Designing a nanobody against gluconokinase

The target is gluconokinase from Pristionchus, an enzyme that phosphorylates gluconate. The sequence used here may be just one domain of it.

Target sequence: MQMNWDTVVIMGVSGCGKSSVAEEISRRSQWAMIEGDRFHSVENIEKMKKGIPLDDFDRFPWLKSIREEISRYATVIVSCSALKQSYRQILGEGRISLFVFLDVSKEDLLRRLETRNGHFFPTSLLDSQLSSLQRPTEEENALTITVQQFTPIESIVDRILEYLKC

Starting nanobody: QVKLQQSGGGLVQPGGSLRLSCAASESILRFLALGWYRQAPGNQRELVATIYANGEIKYADSVKGRFTISRDNAKNTVYLQMNNLEPGDTAVYYCNLERLDRGGRLVDYWGQGTQVTVSS

Backbone model:
């Protein structure tokens, strides 16, 4: 069955390459792009400054703000972690949305974060995201892409664009 | 490495005006907050004004109505227009840009600072 996708959400944990993949899809498709992190409230940003983790009460208004922005476009690419099914339901409401999960192993995520800047990155933050992750099911409109250490962004984007034609 | 280059400070009489500029080496659309802070000798650095990515703007109470923060996305520059300056505005002014790094931590980038002196 061919779907007339109007929204593509690039999802995954921090460090998986969501924004880079979304930017490249947007450049090649000419679809508008929404960077979900830009929609955090002042309150959420202040919590981040203090190192306080965001919870669902913090995230739901944020996700609804992204969903409102989606309504401005006939077609759009969204970068958003979207780790829980309830988050994906908010983002996709009233749209024909494909959720593309960039699946990067914990080992590869740690490698990416440690070699960048030389700073120690606390595994507790990564572990929290991984434990919160509810992988998309087959009943969801989702495409899982396994990303390996040297997978080029162009290869990932090629696969996504080919999927959109089907 | 994001680099921030500030300009526009100096000496001015009370009631005068100055405009500070902060040019970033990459797109300012990548940042969650764009702001100005100031520090007088012996004091802690304090917030002056912030533009958030969602469009909200906050000012310190002491500068409301006198200072205006703005941005030029094409030039990757943040501005602070300072009107009706008072001796209490004398400080080193710093631009500050904040974003999430790839690991999800909020990271600050600071300009080099520029002196603003208000004296009769």
């Amino acid at each position: 069955m061919q779907m007339n996708w109007d929204t593509v959400v690039i999802m995954g944990v921090s460090g998986c390459g969501k924004s880079s993949v979304a930017e490249e899809i947007s450049r090649r498709s000419q679809w508008a792009m929404i960077e979900g992190d830009r929609f955090h409230s002042v309150e959420n940003i202040e919590k981040m400054k203090k190192g306080i983790p965001l919870d669902d009460f913090d995230r739901f208004p944020w996700l609804k703000s992204i969903r409102e922005e989606i309504s401005r476009y006939a077609t759009v690419i969204v970068s958003c972690s979207a780790l829980k099914q309830s988050y994906r339901q908010i983002l996709g409401e009233g749209r024909i949305s494909l959720f593309v999960f960039l699946d990067v192993s914990k080992e590869d995520l740690l490698r990416r974060l440690e070699t960048r800047n030389g700073h120690f990155f606390p595994t507790s933050l990564l572990d929290s995201q991984l434990s919160s992750l509810q992988r998309p099911t087959e009943e969801e409109n989702a495409l899982t892409i396994t990303v390996q250490q040297f997978t080029p962004i162009e290869s990932i984007v090629d696969r996504i664009l080919e999927y959109l034609k089907c | 490495q994001v680099k921030l280059q500030q300009s526009g400070g100096g000496l001015v009489q009370p009631g005068g005006s100055l405009r500070l500029s902060c040019a970033a080496s990459e797109s300012i659309l990548r940042f969650l907050a764009l702001g100005w802070y100031r520090q007088a000798p012996g004091n802690q650095r304090e917030l002056v004004a912030t533009i958030y990515a969602n469009g909200e703007i906050k000012y310190a109470d002491s500068v409301k109505g006198r200072f205006t923060i703005s941005r030029d996305n094409a030039k990757n520059t943040v501005y602070l227009q300072m009107n009706n300056l008072e001796p209490g505005d004398t400080a080193v002014y710093y631009c500050n840009l904040e974003r999430l790094d790839r690991g999800g931590r909020l990271v600050d980038y600071w300009g080099q600072g520029t002196q603003v002196t208000v004296s009769s």

Numbering is sequential along each chain. The site on the target includes a glycine-rich loop and the start of a helix, from Ser14 to Ser20, and a mostly helical stretch where charged Asp37, Arg38 and Lys49 accompany nonpolar Val42, Ile45 and Met48.

All structures and outcomes here are computed predictions, and binding is never measured. Each step changes the nanobody that ranks best so far, which we call the baseline.

What happens if we make p.Arg102Asp and p.Arg105Leu together in CDR3?

Result: Predicted affinity rises, and both changes enter the baseline. Arg102 hydrogen bonds to the target's Gly15 through its backbone, but lies against the similarly charged Arg116. Asp102 bonds to the target backbone from Gly15 to Lys18 and forms a salt bridge with Lys18. Such loops commonly hold phosphate, so a carboxylate plausibly suits this one. Leu105 turns a marginal contact into packing on the target's Phe121, and either change could be responsible.

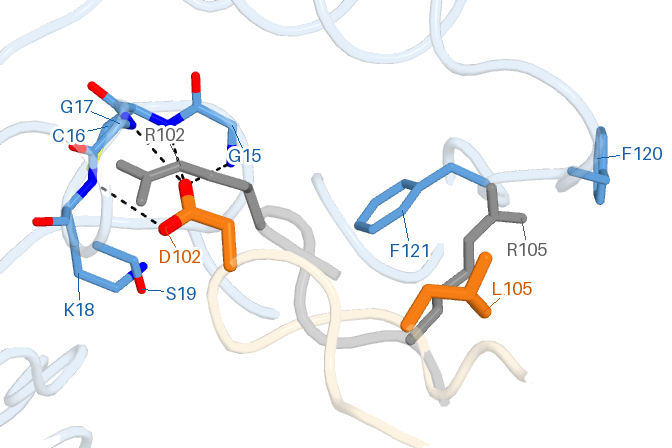
Changes p.Arg102Asp and p.Arg105Leu, with old side chains gray, new ones orange, and target residues including Gly15, Lys18 and Phe121 blue. Here and below, any dashes link polar atoms that lie close in one sampled model; a bond that most other predictions lack is treated as absent in the text.

How does CDR3 take p.Gly103Val with p.Leu106Glu?

Result: The design ranks far worse. In the baseline, the Gly103 backbone bonds to the target's Asp37, but the variant cannot be placed reliably. Valine may restrict the loop, or glutamate may suit its partly nonpolar surroundings poorly.

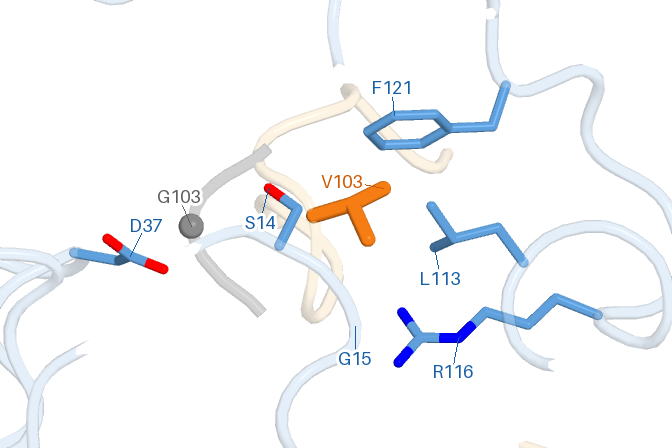
Change p.Gly103Val, laid onto the earlier pose near the target's Ser14, Gly15 and Asp37.

What about an acid in CDR1, p.Leu32Glu?

Result: Predicted affinity is about level, and the baseline stays. Leucine touches the target's Asp37, Arg38 and Ile45, while glutamate keeps only Asp37. The pose shifts and CDR3 trades some contacts for others, which may offset the loss.

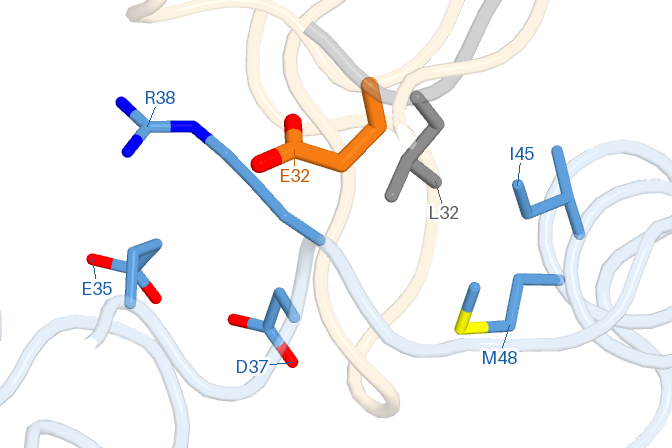
Change p.Leu32Glu beside the target's Asp37, Arg38 and Ile45.

What does a longer amide do in CDR2, with p.Asn54Gln?

Result: It is predicted to diminish binding. Asparagine only grazes the target's Val42, whereas glutamine hydrogen bonds to the backbone of His40. However, the binder's Asp102 loses its salt bridge to target Lys18, and binder Gly103 its bond to target Asp37. The local gain seems to come at a distant cost.

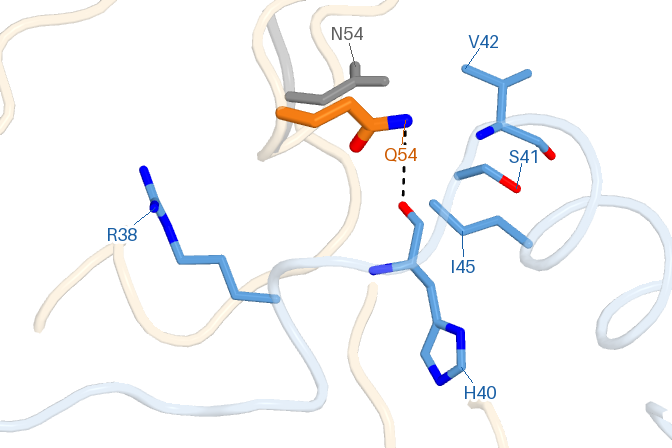
Change p.Asn54Gln near the target's His40, Ser41 and Val42.

Suppose we remove a methyl group next door, with p.Ala53Gly?

Result: This ranks better and becomes the baseline. Alanine rests against the target's Arg38, while glycine makes a backbone hydrogen bond to it. The pose shifts, bringing the binder's Leu29 and Arg30 against target Arg38 and Glu23, although binder Tyr52 loses its bond to target Glu46. The smaller residue may let the nanobody settle differently.

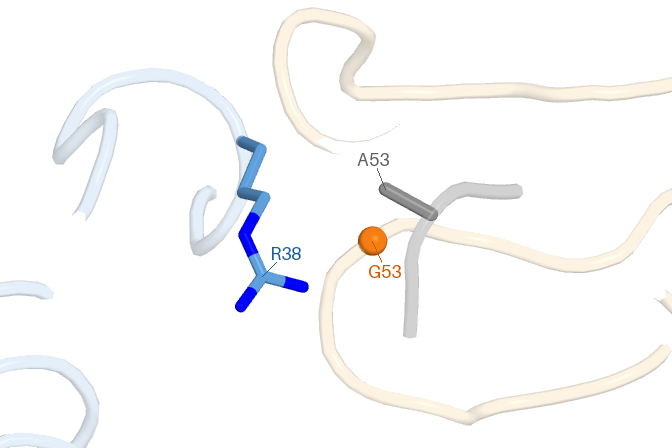
Change p.Ala53Gly beside the target's Arg38.

On this new baseline, how does p.Asn54Gln fare?

Result: The ranking hardly moves, so Asn54 stays. Both amides merely brush the target from Arg38 to Ser41. The effect of a change evidently can depend on its neighbors.

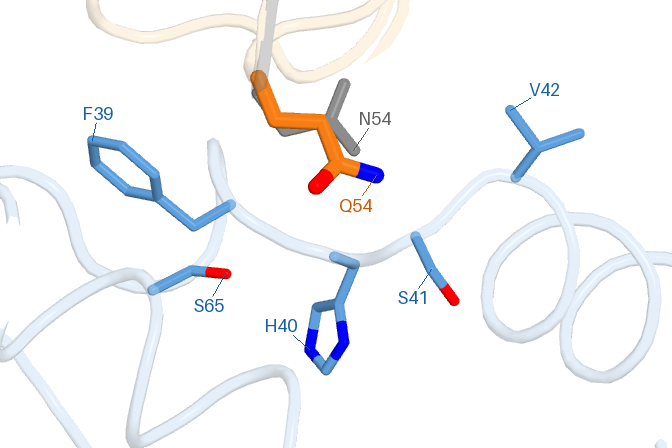
Change p.Asn54Gln near the target's Phe39 to Val42 and Ser65.

What follows from p.Tyr52Asn in CDR2 with p.Asp101Thr in CDR3?

Result: Predicted affinity falls sharply. Tyrosine covers the target's Val42 and Ile45, which asparagine scarcely reaches, and CDR1 also loses contacts. Binder position 101 has little contact before or after, so the missing ring is the likelier cause, though this step cannot separate the two.

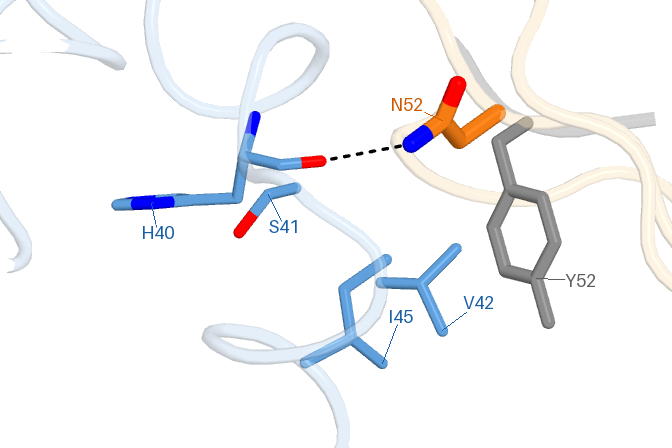
Change p.Tyr52Asn near the target's Val42 and Ile45.

And if CDR3 takes an aromatic ring, p.Leu106Phe?

Result: The change is predicted to boost binding and is carried forward. Leucine in this baseline lies against only the target's Lys49, while phenylalanine spans Ile45, Met48 and Lys49. A broad ring probably covers this helix face more fully, including the hydrocarbon part of the lysine.

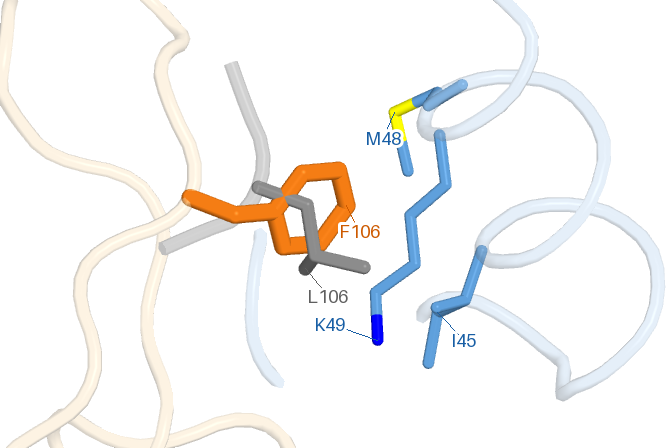
Change p.Leu106Phe with the target's Ile45, Met48 and Lys49.

What does a positive charge do in CDR2, with p.Tyr52Lys?

Result: The variant ranks far worse. Lysine keeps contact with the target's Val42 but loses Ile45. A flexible, charged chain is probably a poor cover for these nonpolar residues.

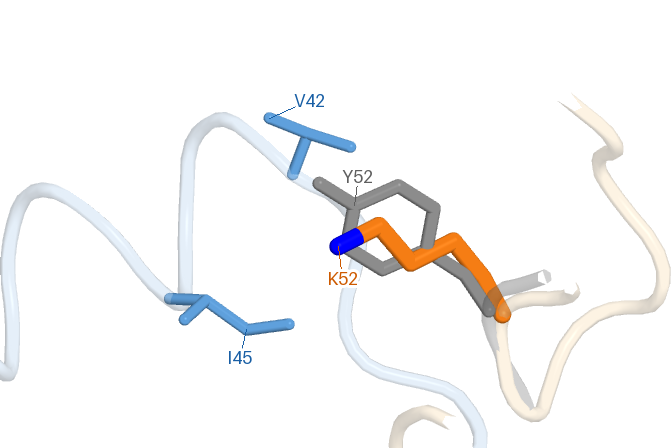
Change p.Tyr52Lys beside the target's Val42 and Ile45.

What if we now restore the methyl group, p.Gly53Ala?

Result: Predicted affinity decreases greatly. Glycine by now only skims the target's Arg38, and alanine presses on it again, while binder Asp102 loses its bond to target Ser20. Both directions favor glycine, suggesting that room or backbone freedom matters more here than added contact.

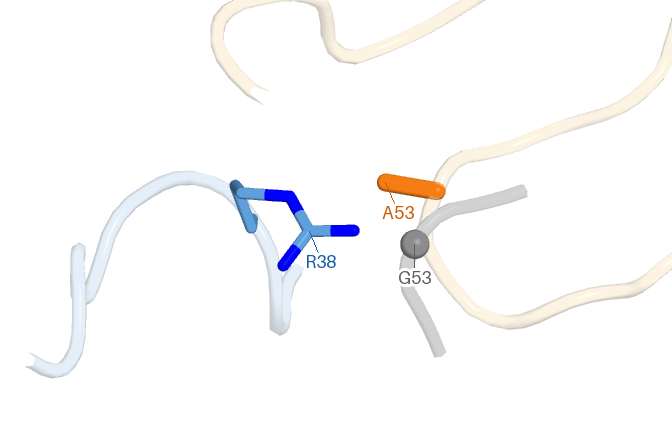
Change p.Gly53Ala next to the target's Arg38.

How does exchanging an acid for a ring in CDR3, p.Glu98Tyr, turn out?

Result: It ranks worse. Glutamate forms a salt bridge with the target's Lys49. Tyrosine both hydrogen bonds to that lysine and leans on it, but apparently cannot replace the charge pairing.

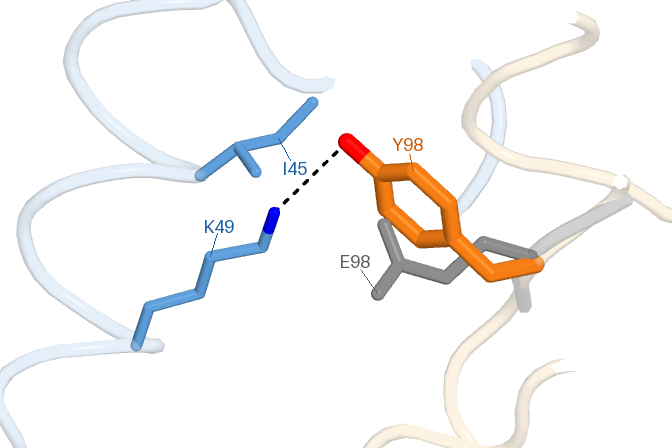
Change p.Glu98Tyr with the target's Ile45 and Lys49.

What about a flexible nonpolar chain in CDR2, p.Tyr52Met?

Result: Predicted affinity falls. Methionine reaches the target's Val42 but gives up Ile45, so nonpolar character alone seems insufficient without the breadth of the ring.

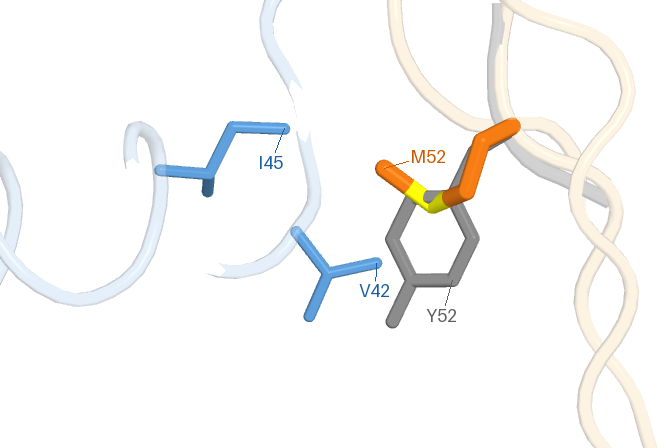
Change p.Tyr52Met beside the target's Val42 and Ile45.

Back in CDR1, what comes of p.Leu29Lys?

Result: This is predicted to diminish binding. Leucine lies against the target's Arg38 and bonds to it through the backbone. Lysine trades both contacts for a hydrogen bond to the target's Tyr73, perhaps because the arginine repels it.

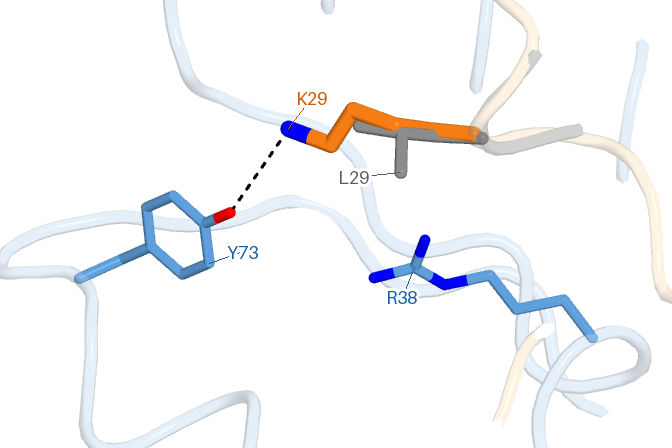
Change p.Leu29Lys with the target's Arg38 and Tyr73.

What if the acid moves one place along CDR3, through p.Asp102Phe and p.Gly103Asp?

Result: Predicted affinity falls steeply. Asp102 engages the target's Gly15, Gly17, Ser19 and Ser20, whereas phenylalanine rests on its Leu113 and Arg116. The new Asp103, like the glycine in this baseline, makes little contact. Leaving the glycine-rich loop is a plausible cause, but losing the binder's flexible glycine may also matter.

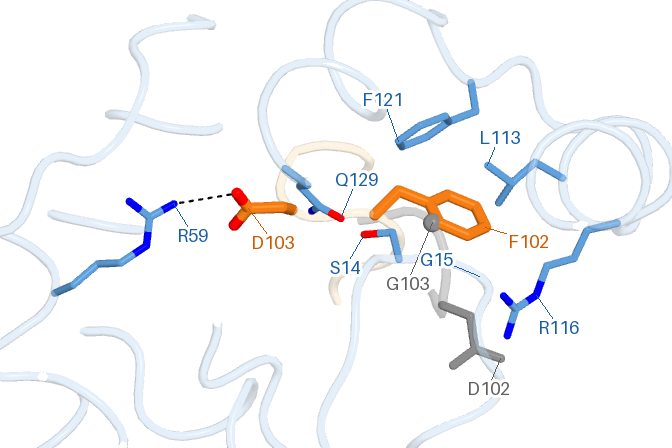
Changes p.Asp102Phe and p.Gly103Asp near the target's Ser14, Gly15, Leu113 and Arg116.

What is the effect of p.Arg99Ser, also in CDR3?

Result: The design ranks worse. Neither residue has a lasting contact with the target, so the contacts do not explain this.

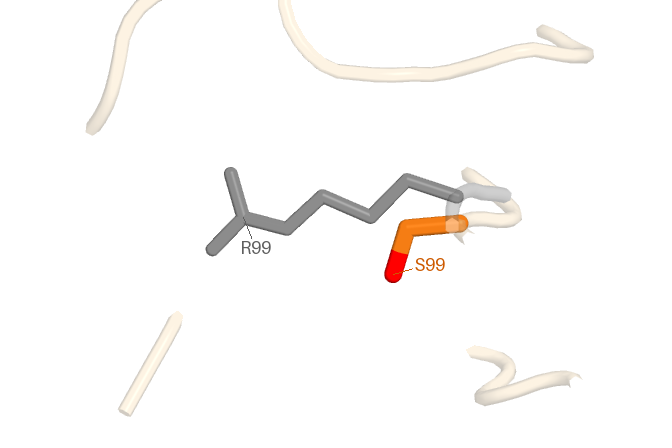
Change p.Arg99Ser, with no target residue near enough to draw.

How does a ring fare at the next position, p.Leu100Phe?

Result: Predicted affinity decreases. Leucine touches the target's Asp37 and Met48, and phenylalanine only Met48. The binder's Phe106 also loses target Ile45 and Met48, suggesting that the two rings compete for space.

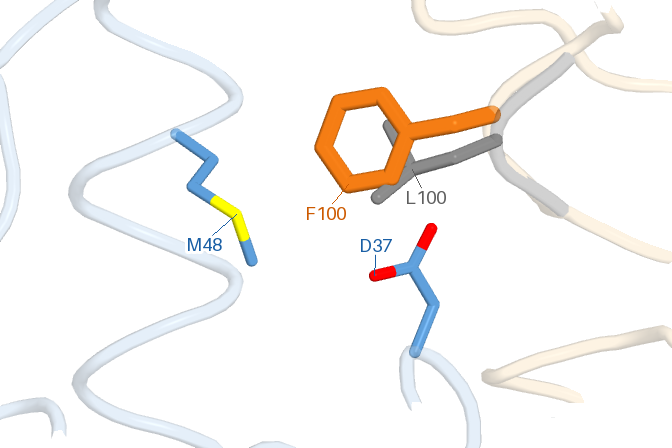
Change p.Leu100Phe with the target's Asp37 and Met48.

What does a small polar residue do in CDR2, with p.Tyr52Ser?

Result: It ranks worse than the baseline. Tyrosine's packing on the target's Val42 and Ile45 dwindles to a faint touch on Val42, presumably because serine is too short. Binder Asp102 also loses its bonds to target Ser19 and Ser20.

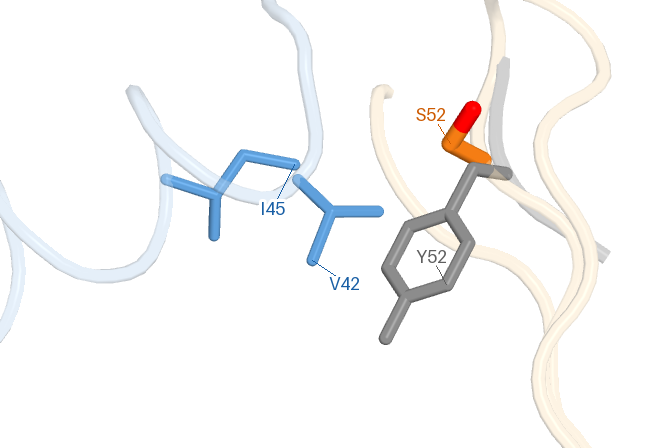
Change p.Tyr52Ser near the target's Val42 and Ile45.

What happens when CDR2 sheds its amide, with p.Asn54Ala?

Result: Predicted affinity is essentially unchanged, and the baseline stands. Both residues only skirt the target around Arg38 to His40, consistent with a peripheral position.

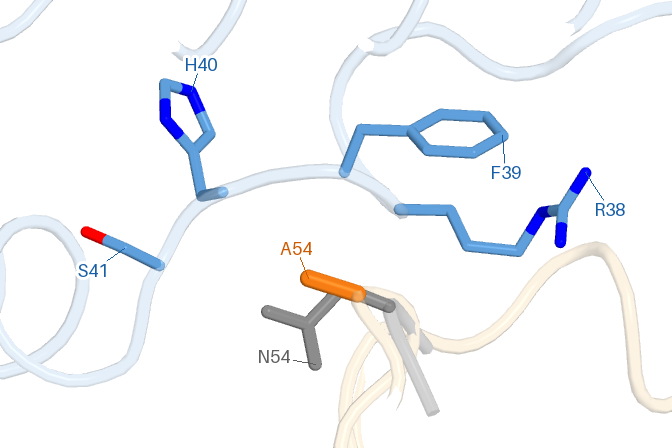
Change p.Asn54Ala near the target's Arg38 to Ser41.

The best design overall carries p.Ala53Gly, p.Arg102Asp, p.Arg105Leu and p.Leu106Phe. It ranks far better than the start, and its interface is predicted with confidence.

Final nanobody: QVKLQQSGGGLVQPGGSLRLSCAASESILRFLALGWYRQAPGNQRELVATIYGNGEIKYADSVKGRFTISRDNAKNTVYLQMNNLEPGDTAVYYCNLERLDDGGLFVDYWGQGTQVTVSS

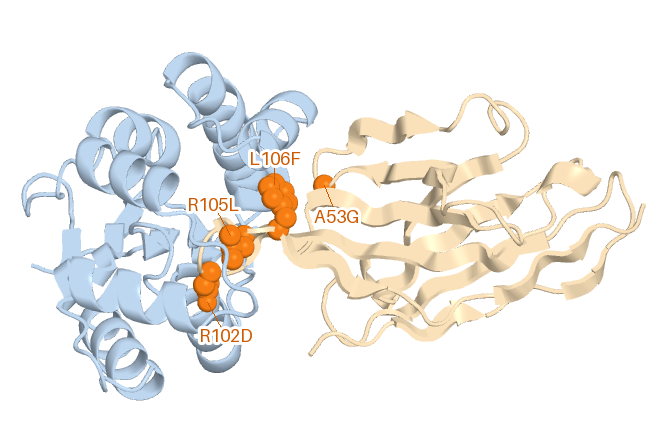
The whole final complex, with the target pale blue, the binder pale orange, and side chains that differ from the start as orange spheres.

So what does this target want from a binder? The predictions favor aromatic cover for its nonpolar helix face, with binder Tyr52 over target Val42 and Ile45, and binder Phe106 over target Ile45, Met48 and Lys49. They favor an acid at binder position 98 to pair with target Lys49, and probably another at 102 for the glycine-rich loop, though that gain is never separated from leucine at 105. Beside target Arg38, they prefer glycine at binder position 53 and leucine at 29.

On the binder, the predictions argue against lysine, methionine or serine at 52, lysine at 29, serine for Arg99, phenylalanine for Leu100, and both paired changes that replace Gly103. Position 54 offers no gain from the residues tried. A new contact is best judged together with what the rest of the interface gives up to make it.